The binder in this story covers a mostly helical patch of the bacterial S23 ribosomal protein, where leucines and methionines lie among histidines and charged side chains. The binder itself is a 67-residue minibinder with two helices. All the structures and binding effects described here were computed, and none was measured in a lab.

Target sequence: MKQPASETAASQQVSLKDKPRTRHFRDLLVWQKAMTLTQELYRATEGFPKNEVFGLTAQMRRSAVSVPSNIAEGHGRLTDGNMRLFLGQARGSLYELETQIELARRLDYLQAESERDLLESCQEIGKMLNGLLAVLDR

Starting binder: MTPEQRARRAELLRELARKDVELLAADRAHVDAVEREGEASEAILERFVSAWIEWMRVLVALNEVEQ

This is the structural model for those sequences.
């Protein structure tokens, strides 16, 4: 046995991979993209009117947070049915967020460029979720 | 935990590690396809879903041993 820490960790998946990966959803790229969308959504809503703090701002942020939250729940569930349920809920939250982004643009709370970038991220994640749900629905 | 249960748990942890590797690879293939081509083929999608389900199956088995 050579030195234990650096070479073993670098050359084998043994030391860290022998422990349960109970939080593995963080390694999923679809989850990471949903987290990035959520961060960008929070930043995009910082300039919304203060009278929306408990209105549209709060609703949009809640919808955004729900997307990665439900992906994480789907990842950790014990059955195909629960995976389908939580990924379906993530898709529903994503569609709600898309509606709210378009509304925010119509109210002039968002600039066209911000709306476009946010909707592109939503659509990319939506394609990923729709594909996965189509396979689960068969 | 009995010696048999510990041995089974160790086997399941090794299986989980293998399933983790496949899941991450299938995840990357799925995301790359959507980013580059706007969609993923049915084969890529099925690979990712299968890898995710297999990962969960091992996790369920591991939880049962730890009960």
């Amino acid at each position: 046995m050579k030195q234990p820490a650096s070479e073993t960790a670098a050359s084998q998946q043994v030391s860290l991979k022998d422990k349960p990966r109970t939080r593995h959803f963080r390694d999923l790229l679809v989850w990471q993209k949903a987290m990035t969308l959520t961060q960008e959504l929070y930043r995009a809503t910082e300039g919304f009117p203060k009278n929306e703090v408990f209105g549209l701002t709060a609703q949009m942020r809640r919808s955004a947070v729900s997307v990665p939250s439900n992906i994480a729940e789907g990842h950790g569930r014990l059955t195909d049915g629960n995976m389908r349920l939580f990924l379906g809920q993530a898709r529903g939250s994503l569609y709600e967020l898309e509606t709210q982004i378009e509304l925010a643009r119509r109210l002039d709370y968002l600039q066209a460029e911000s709306e476009r970038d946010l909707l592109e991220s939503c659509q990319e994640i939506g394609k990923m979720l729709n594909g996965l749900l189509a396979v689960l629905d068969r | 935990m009995t010696p048999e249960q510990r041995a089974r748990r160790a086997e399941l942890l090794r299986e989980l590690a293998r399933k983790d590797v496949e899941l991450l690879a299938a995840d990357r293939a799925h995301v790359d396809a959507v980013e580059r081509e706007g969609e993923a083929s049915e084969a890529i999608l099925e690979r990712f879903v299968s890898a995710w389900i297999e990962w969960m199956r091992v996790l369920v088995a591991l939880n049962e041993v730890e009960q």

Each variant made one swap in the binder, building on the best design so far.

## Histidine 30 to asparagine

The histidine 30 to asparagine variant was predicted to bind less tightly than the starting design. Neither version could be placed reliably on the target, so there were no contacts to explain this first-helix swap. His30 stayed.

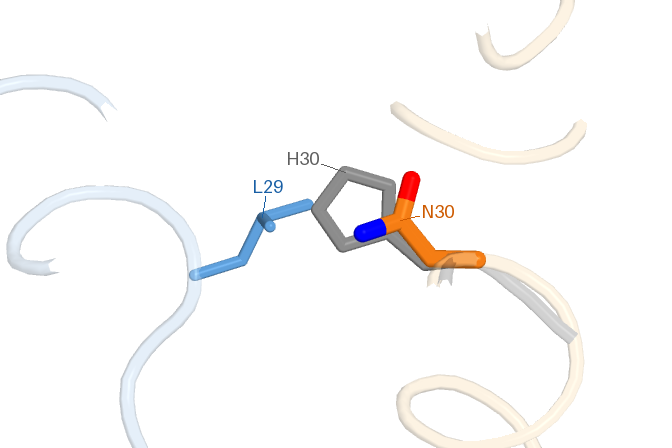
Histidine 30 (gray) to asparagine (orange) near target Leu29 (blue), with the old binder laid onto the new pose. In every panel, a dashed line is a polar contact in that particular model; the text counts only contacts that most of the models share.

## Leucine 59 to aspartate

After the swap of leucine 59 to aspartate, the binder was expected to hold the target far more strongly. It now had a well-defined pose, in which Asp59 on its second helix formed a salt bridge with target Arg21. Leucine cannot answer an arginine's positive charge, which probably explains the acid's advantage. This became the best design so far.

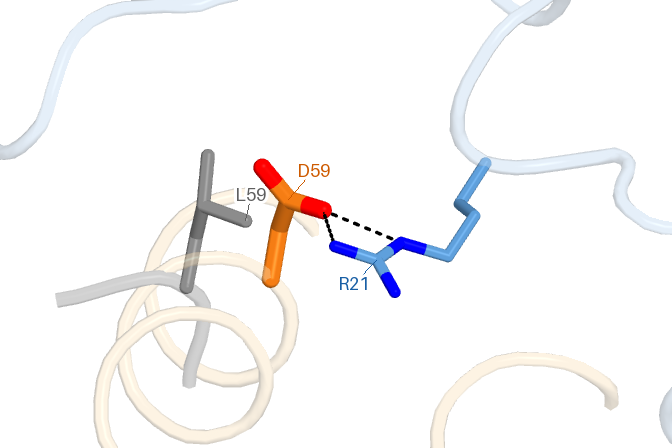
Leucine 59 to aspartate, with target Arg21.

## Arginine 9 to phenylalanine

With arginine 9 changed to phenylalanine, predicted binding deteriorated. On the first helix, Arg9 had only grazed target Leu16, whereas the ring rested against it. Binder Leu45 also gained contact with target Leu132, but binder Leu24 and Ile53 lost touch with target His24 and Asp80, respectively. Those losses may have outweighed the gains, and the swap was dropped.

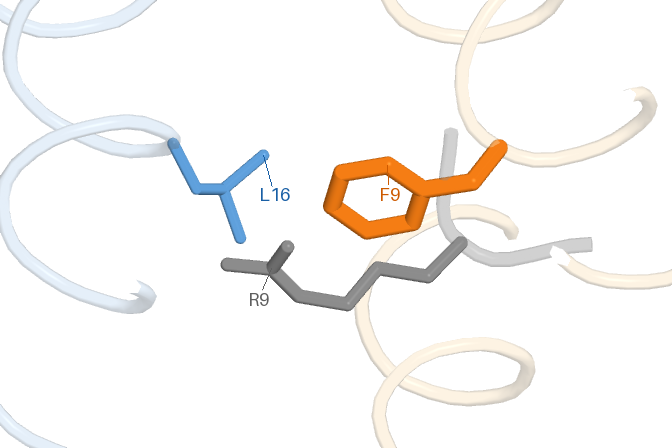
Arginine 9 to phenylalanine, with target Leu16.

## Valine 60 to glutamine

In a word, the prediction for valine 60 to glutamine was better. Val60, on the second helix, had sat against target Leu78, while glutamine hardly reached it, so the contacts do not explain the gain. Glutamine may simply suit a partly exposed helical position better than the greasy, branched valine. Gln60 was carried forward alongside Asp59.

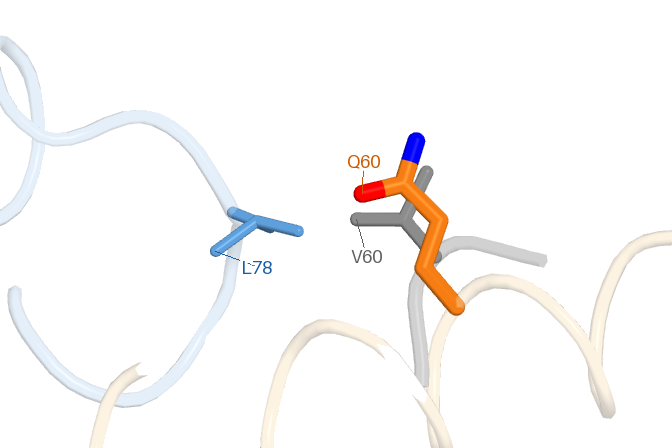
Valine 60 to glutamine, with target Leu78.

## Aspartate 27 to leucine

Changing aspartate 27 to leucine gave a binder modelled as far looser than the best design so far. The binder's Asp27, on the first helix, had nestled against target Leu28 and Leu29 and hydrogen-bonded to the backbone of Leu29. With leucine, no dependable pose emerged. Despite its greasy neighbours, this spot seems to call for aspartate's compact, charged group, and Asp27 was retained.

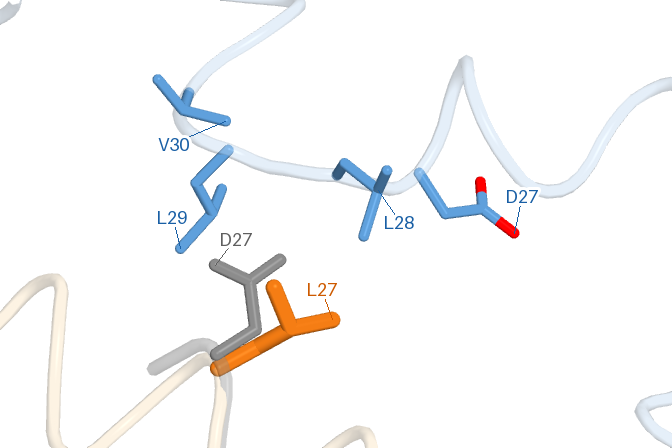
Aspartate 27 to leucine, laid onto the earlier design's pose, with target Leu28 and Leu29.

## Aspartate 59 to glutamate

Aspartate 59 to glutamate brought essentially no change in computed binding. Both acids lay against target Arg21 and formed a salt bridge with it, suggesting that charge matters more here than length. The variant also put binder Arg9 near that same arginine, a pairing of like charges. With no clear gain, Asp59 stayed.

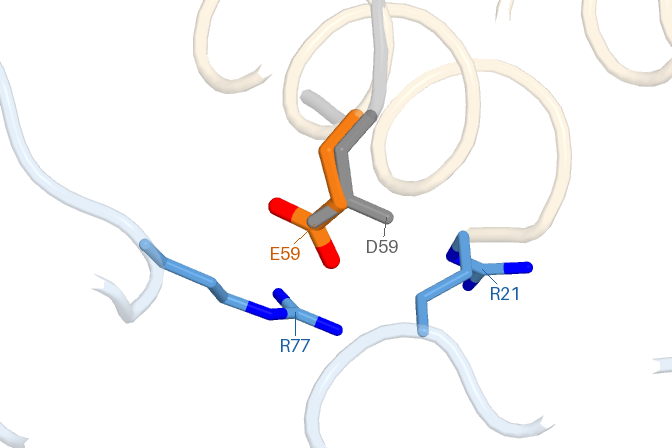
Aspartate 59 to glutamate, with target Arg21 and Arg77.

## Aspartate 27 to tryptophan

The aspartate 27 to tryptophan variant was predicted to bind far less tightly than the best design so far. Where aspartate had fitted against target Leu28 and Leu29, tryptophan left the binder without a convincing placement. Its large ring cannot accept a backbone hydrogen bond as aspartate can, and it may also have crowded the site. The swap was discarded.

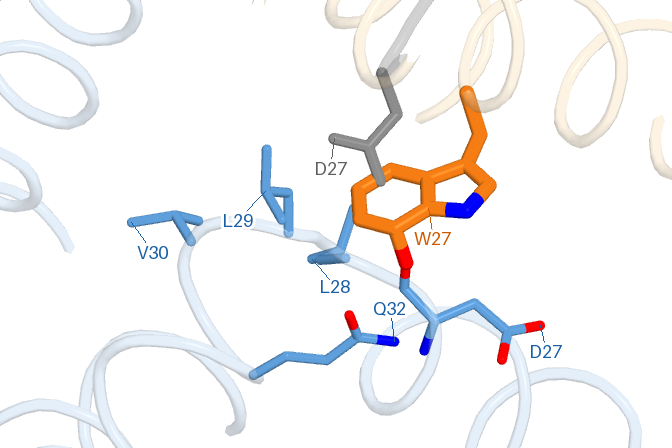
Aspartate 27 to tryptophan, with target Asp27, Leu28, Leu29, Val30 and Gln32.

## Glutamate 42 to tyrosine

Following the swap of glutamate 42 to tyrosine, the binder was modelled as binding more weakly. Glu42, on the second helix, had leaned on target Arg138 and formed a salt bridge with it. Tyrosine still touched that arginine and reached target Val135 too, but gave up the charge pair, while binder Trp55 lost contact with target Arg21. The added surface apparently did not compensate, so Glu42 remained.

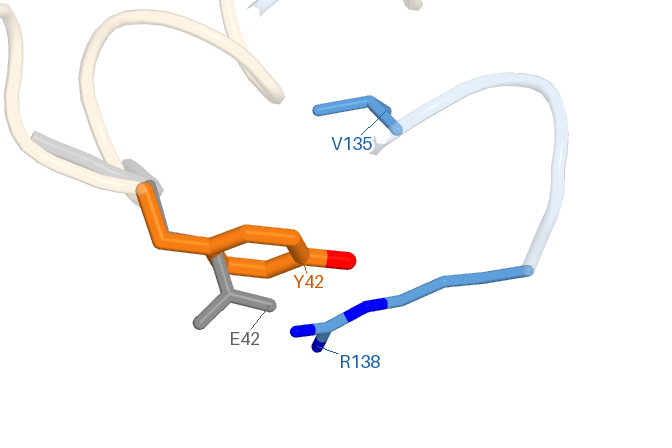
Glutamate 42 to tyrosine, with target Val135 and Arg138.

## Histidine 30 to asparagine, in a new setting

When histidine 30 to asparagine was tried with Asp59 and Gln60 in place, predicted binding fell sharply. His30 had lain against target Met128 and Leu132, but the smaller asparagine only brushed Met128. New contacts elsewhere, from binder Leu23, Val31 and Gly38 to target Leu28, Lys33 and Lys127 respectively, did not rescue it. The ring probably fills space that asparagine cannot, and His30 was kept.

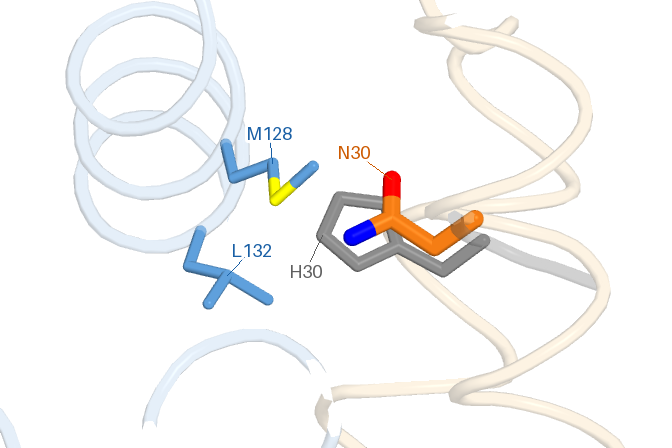
Histidine 30 to asparagine, with target Met128 and Leu132.

## Leucine 62 to glutamate

The computed verdict on leucine 62 to glutamate was, in a word, worse. Leu62, late in the second helix, had rested against target Arg21, whereas glutamate formed a salt bridge with target Arg23. Binder Val31 picked up target Lys33, but Arg21 also lost its packing with binder Leu16 and Trp55 and its salt bridge with binder Glu66. Loosening that cluster probably cost more than the new charge pair returned. Leu62 stayed.

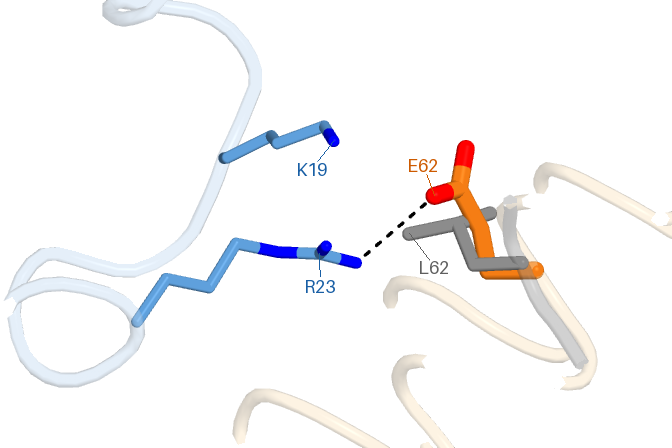
Leucine 62 to glutamate, with target Lys19 and Arg23 and the old binder laid onto the new pose.

## Glutamate 35 to lysine

Swapping glutamate 35 to lysine left a binder expected to be much looser than the best design so far. Glu35, late in the first helix, had formed a salt bridge with target Lys33 while sitting near the like-charged target Glu124. Lysine lost the bridge and made only glancing contact with Glu124. Pairing with Lys33 seems to matter more than relieving that repulsion, and the swap was set aside.

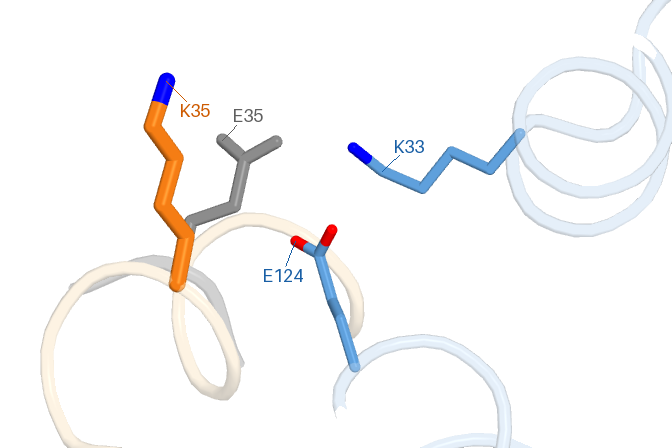
Glutamate 35 to lysine, with target Lys33 and Glu124.

## Aspartate 20 to alanine

Aspartate 20 to alanine was a step backward in predicted binding. Asp20, on the first helix, had hydrogen-bonded to target His24. Alanine's methyl group cannot make that bond and scarcely met the histidine, which likely accounts for the decline. Asp20 was retained.

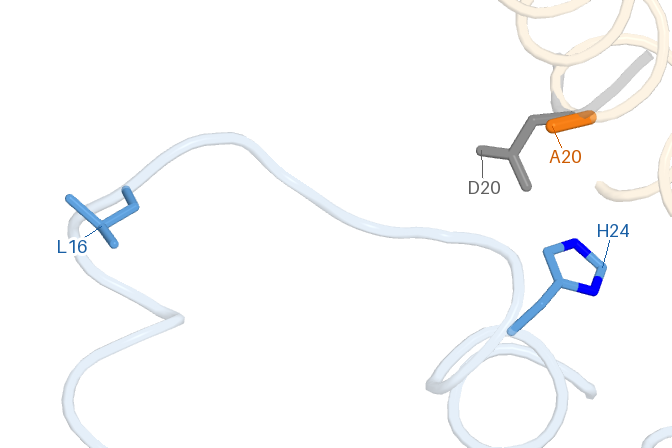
Aspartate 20 to alanine, with target Leu16 and His24.

## Histidine 30 to tyrosine

The histidine 30 to tyrosine variant was predicted to grip far less tightly than the best design so far. Histidine's fit against target Met128 and Leu132 gave way to a complex too uncertain to interpret. Since the smaller asparagine and the larger tyrosine both fared poorly, the site may be selective for histidine's size and shape. His30 stayed in place.

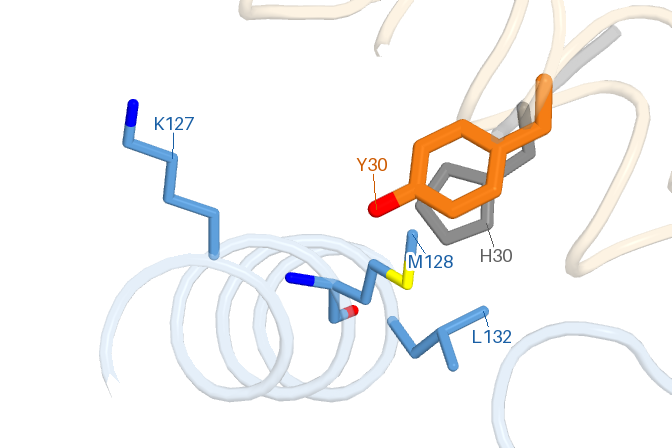
Histidine 30 to tyrosine, with target Lys127, Met128 and Leu132.

## Leucine 24 to lysine

After the swap of leucine 24 to lysine, the binder was computed to bind more strongly. Leu24, on the first helix, had pressed against the target's Asp27, putting a hydrocarbon beside a negative charge. Lysine kept that contact and added a salt bridge, the likely source of the gain, although the binder's own Asp27 slipped away from target Leu28. Lys24 joined Asp59 and Gln60 in the best design so far.

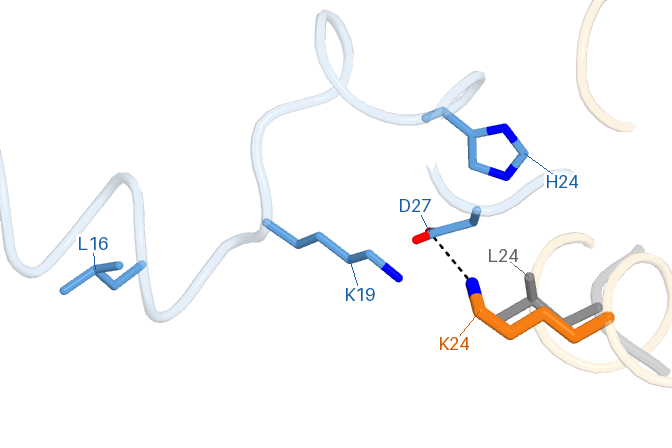
Leucine 24 to lysine, with target Leu16, Lys19, His24 and Asp27.

## Phenylalanine 48 to histidine

With phenylalanine 48 changed to histidine, modelled binding declined. From the second helix, Phe48 had spanned target Leu28 and Leu132, while histidine reached only Leu132. Elsewhere, binder Gly38 gained a backbone hydrogen bond to target Lys127, and binder Glu42 lost its packing against target Arg138. A smaller, more polar ring is probably a poorer partner for these leucines, and Phe48 was kept.

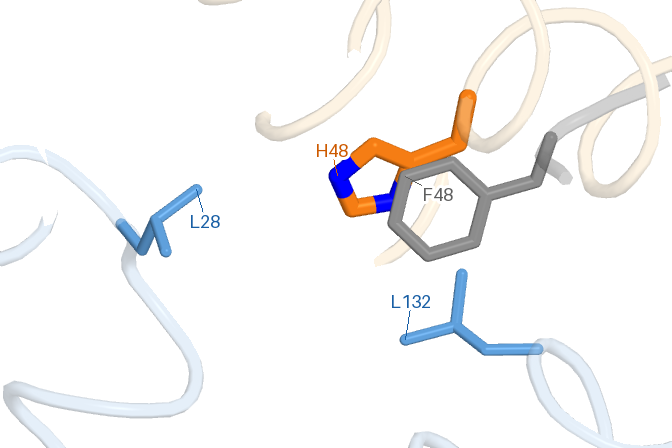
Phenylalanine 48 to histidine, with target Leu28 and Leu132.

## Glutamate 42 to phenylalanine

One word summed up the prediction for glutamate 42 to phenylalanine: worse. Like tyrosine, phenylalanine lay against target Val135 and Arg138 but could not form the salt bridge. The matching results point to the negative charge as the useful feature here. Glu42 stayed.

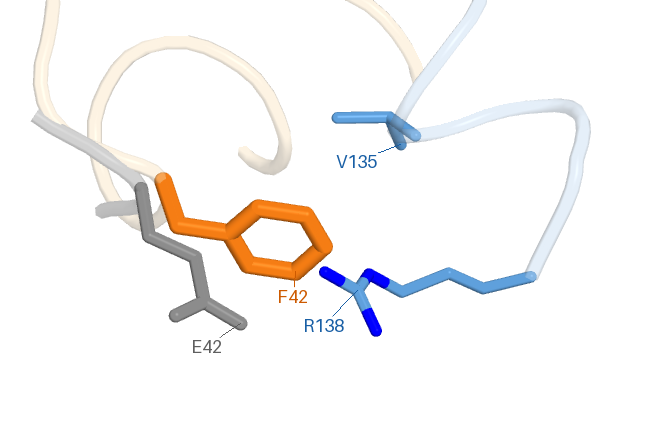
Glutamate 42 to phenylalanine, with target Val135 and Arg138.

## Phenylalanine 48 to lysine

Changing phenylalanine 48 to lysine produced a binder predicted to be far looser than the best design so far. The ring that had linked target Leu28 and Leu132 was gone, and no trustworthy pose remained. Burying a charge between leucines is costly, which may be why lysine fared even worse than histidine. The swap was dropped.

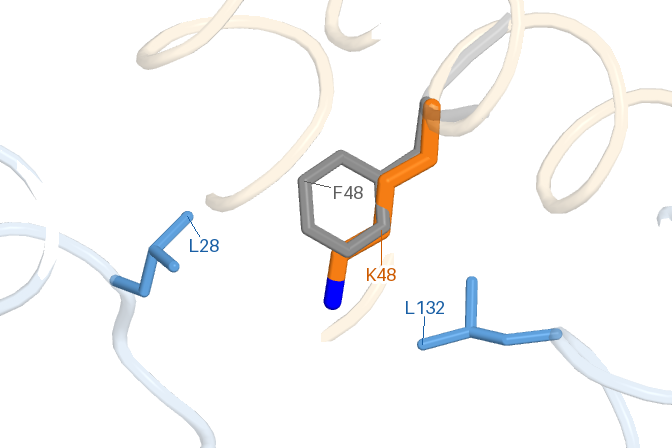
Phenylalanine 48 to lysine, laid onto the earlier design's pose, with target Leu28 and Leu132.

## Aspartate 27 to tryptophan, in a new setting

Aspartate 27 to tryptophan, now alongside Lys24, was a large regression in computed binding. Binder Asp27 had still touched target Leu29 and bonded to its backbone, and with tryptophan the pose again became uncertain. The salt bridge from Lys24 apparently could not offset a poor fit here, so the aspartate remained.

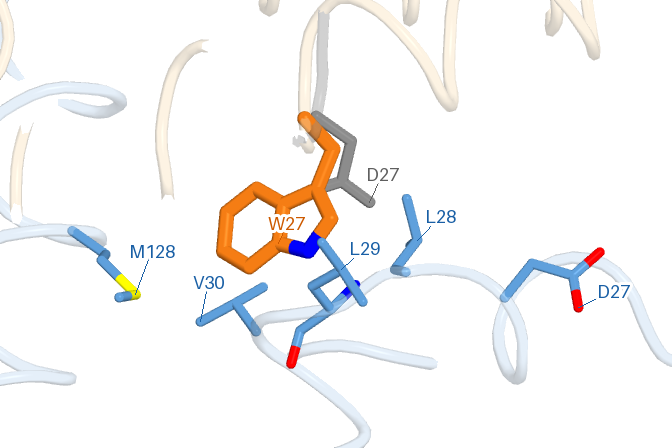
Aspartate 27 to tryptophan, laid onto the earlier design's pose, with target Leu28, Leu29 and Met128.

## Aspartate 27 to serine

The aspartate 27 to serine variant was expected to bind far less tightly than the best design so far. Yet serine kept the hydrogen bond to the backbone of target Leu29, while its packing shifted from Leu29 to Leu28. Binder Leu23 and Leu45 even gained contacts with target Leu28 and Val135, respectively. These contacts do not readily explain so large a drop. A hydrogen bond alone seems insufficient, and aspartate's charge or reach may be what leucine, tryptophan and serine all failed to match. Asp27 stayed.

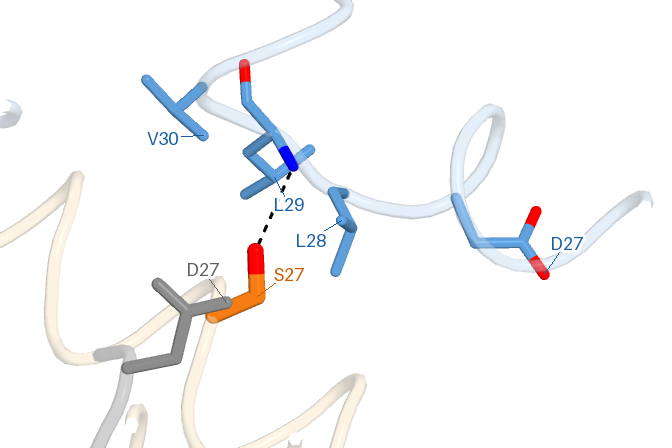
Aspartate 27 to serine, with target Asp27, Leu28, Leu29 and Val30.

## What this target wants

The best design overall combined leucine 59 to aspartate, valine 60 to glutamine and leucine 24 to lysine. It was predicted to bind far better than the start, with a confidently modelled interface.

Final binder: MTPEQRARRAELLRELARKDVELKAADRAHVDAVEREGEASEAILERFVSAWIEWMRVDQALNEVEQ

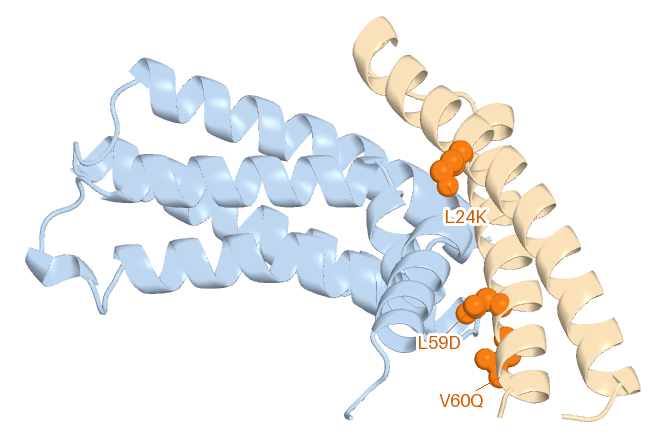
The whole final complex, with the target in pale blue, the binder in pale orange and the side chains that differ from the start as orange spheres.

Against the target's hydrophobic surface, the predictions favor well-fitted rings: binder Phe48 across target Leu28 and Leu132, and binder His30 against target Met128 and Leu132. The binder's Val49, Trp52 and Trp55 added further packing in the final model, though no swap tested them.

Around that core, they favor matched charges and hydrogen bonds. That means either acid at binder position 59 for target Arg21, lysine at 24 for target Asp27, glutamate at 35 for target Lys33 and glutamate at 42 for target Arg138. It also means aspartate at binder position 20 for target His24, and especially aspartate at 27 for the backbone of target Leu29. Leucine was preferred at binder position 62, beside target Arg21, and glutamine at 60, for reasons the contacts left open.

In the binder, the predictions argue against replacing Asp27, resizing His30, putting a polar or charged residue at 48, or reversing the charge at 35. They also counsel against buying a new contact at the expense of established ones, as the aromatic rings at 42 and the glutamate at 62 did.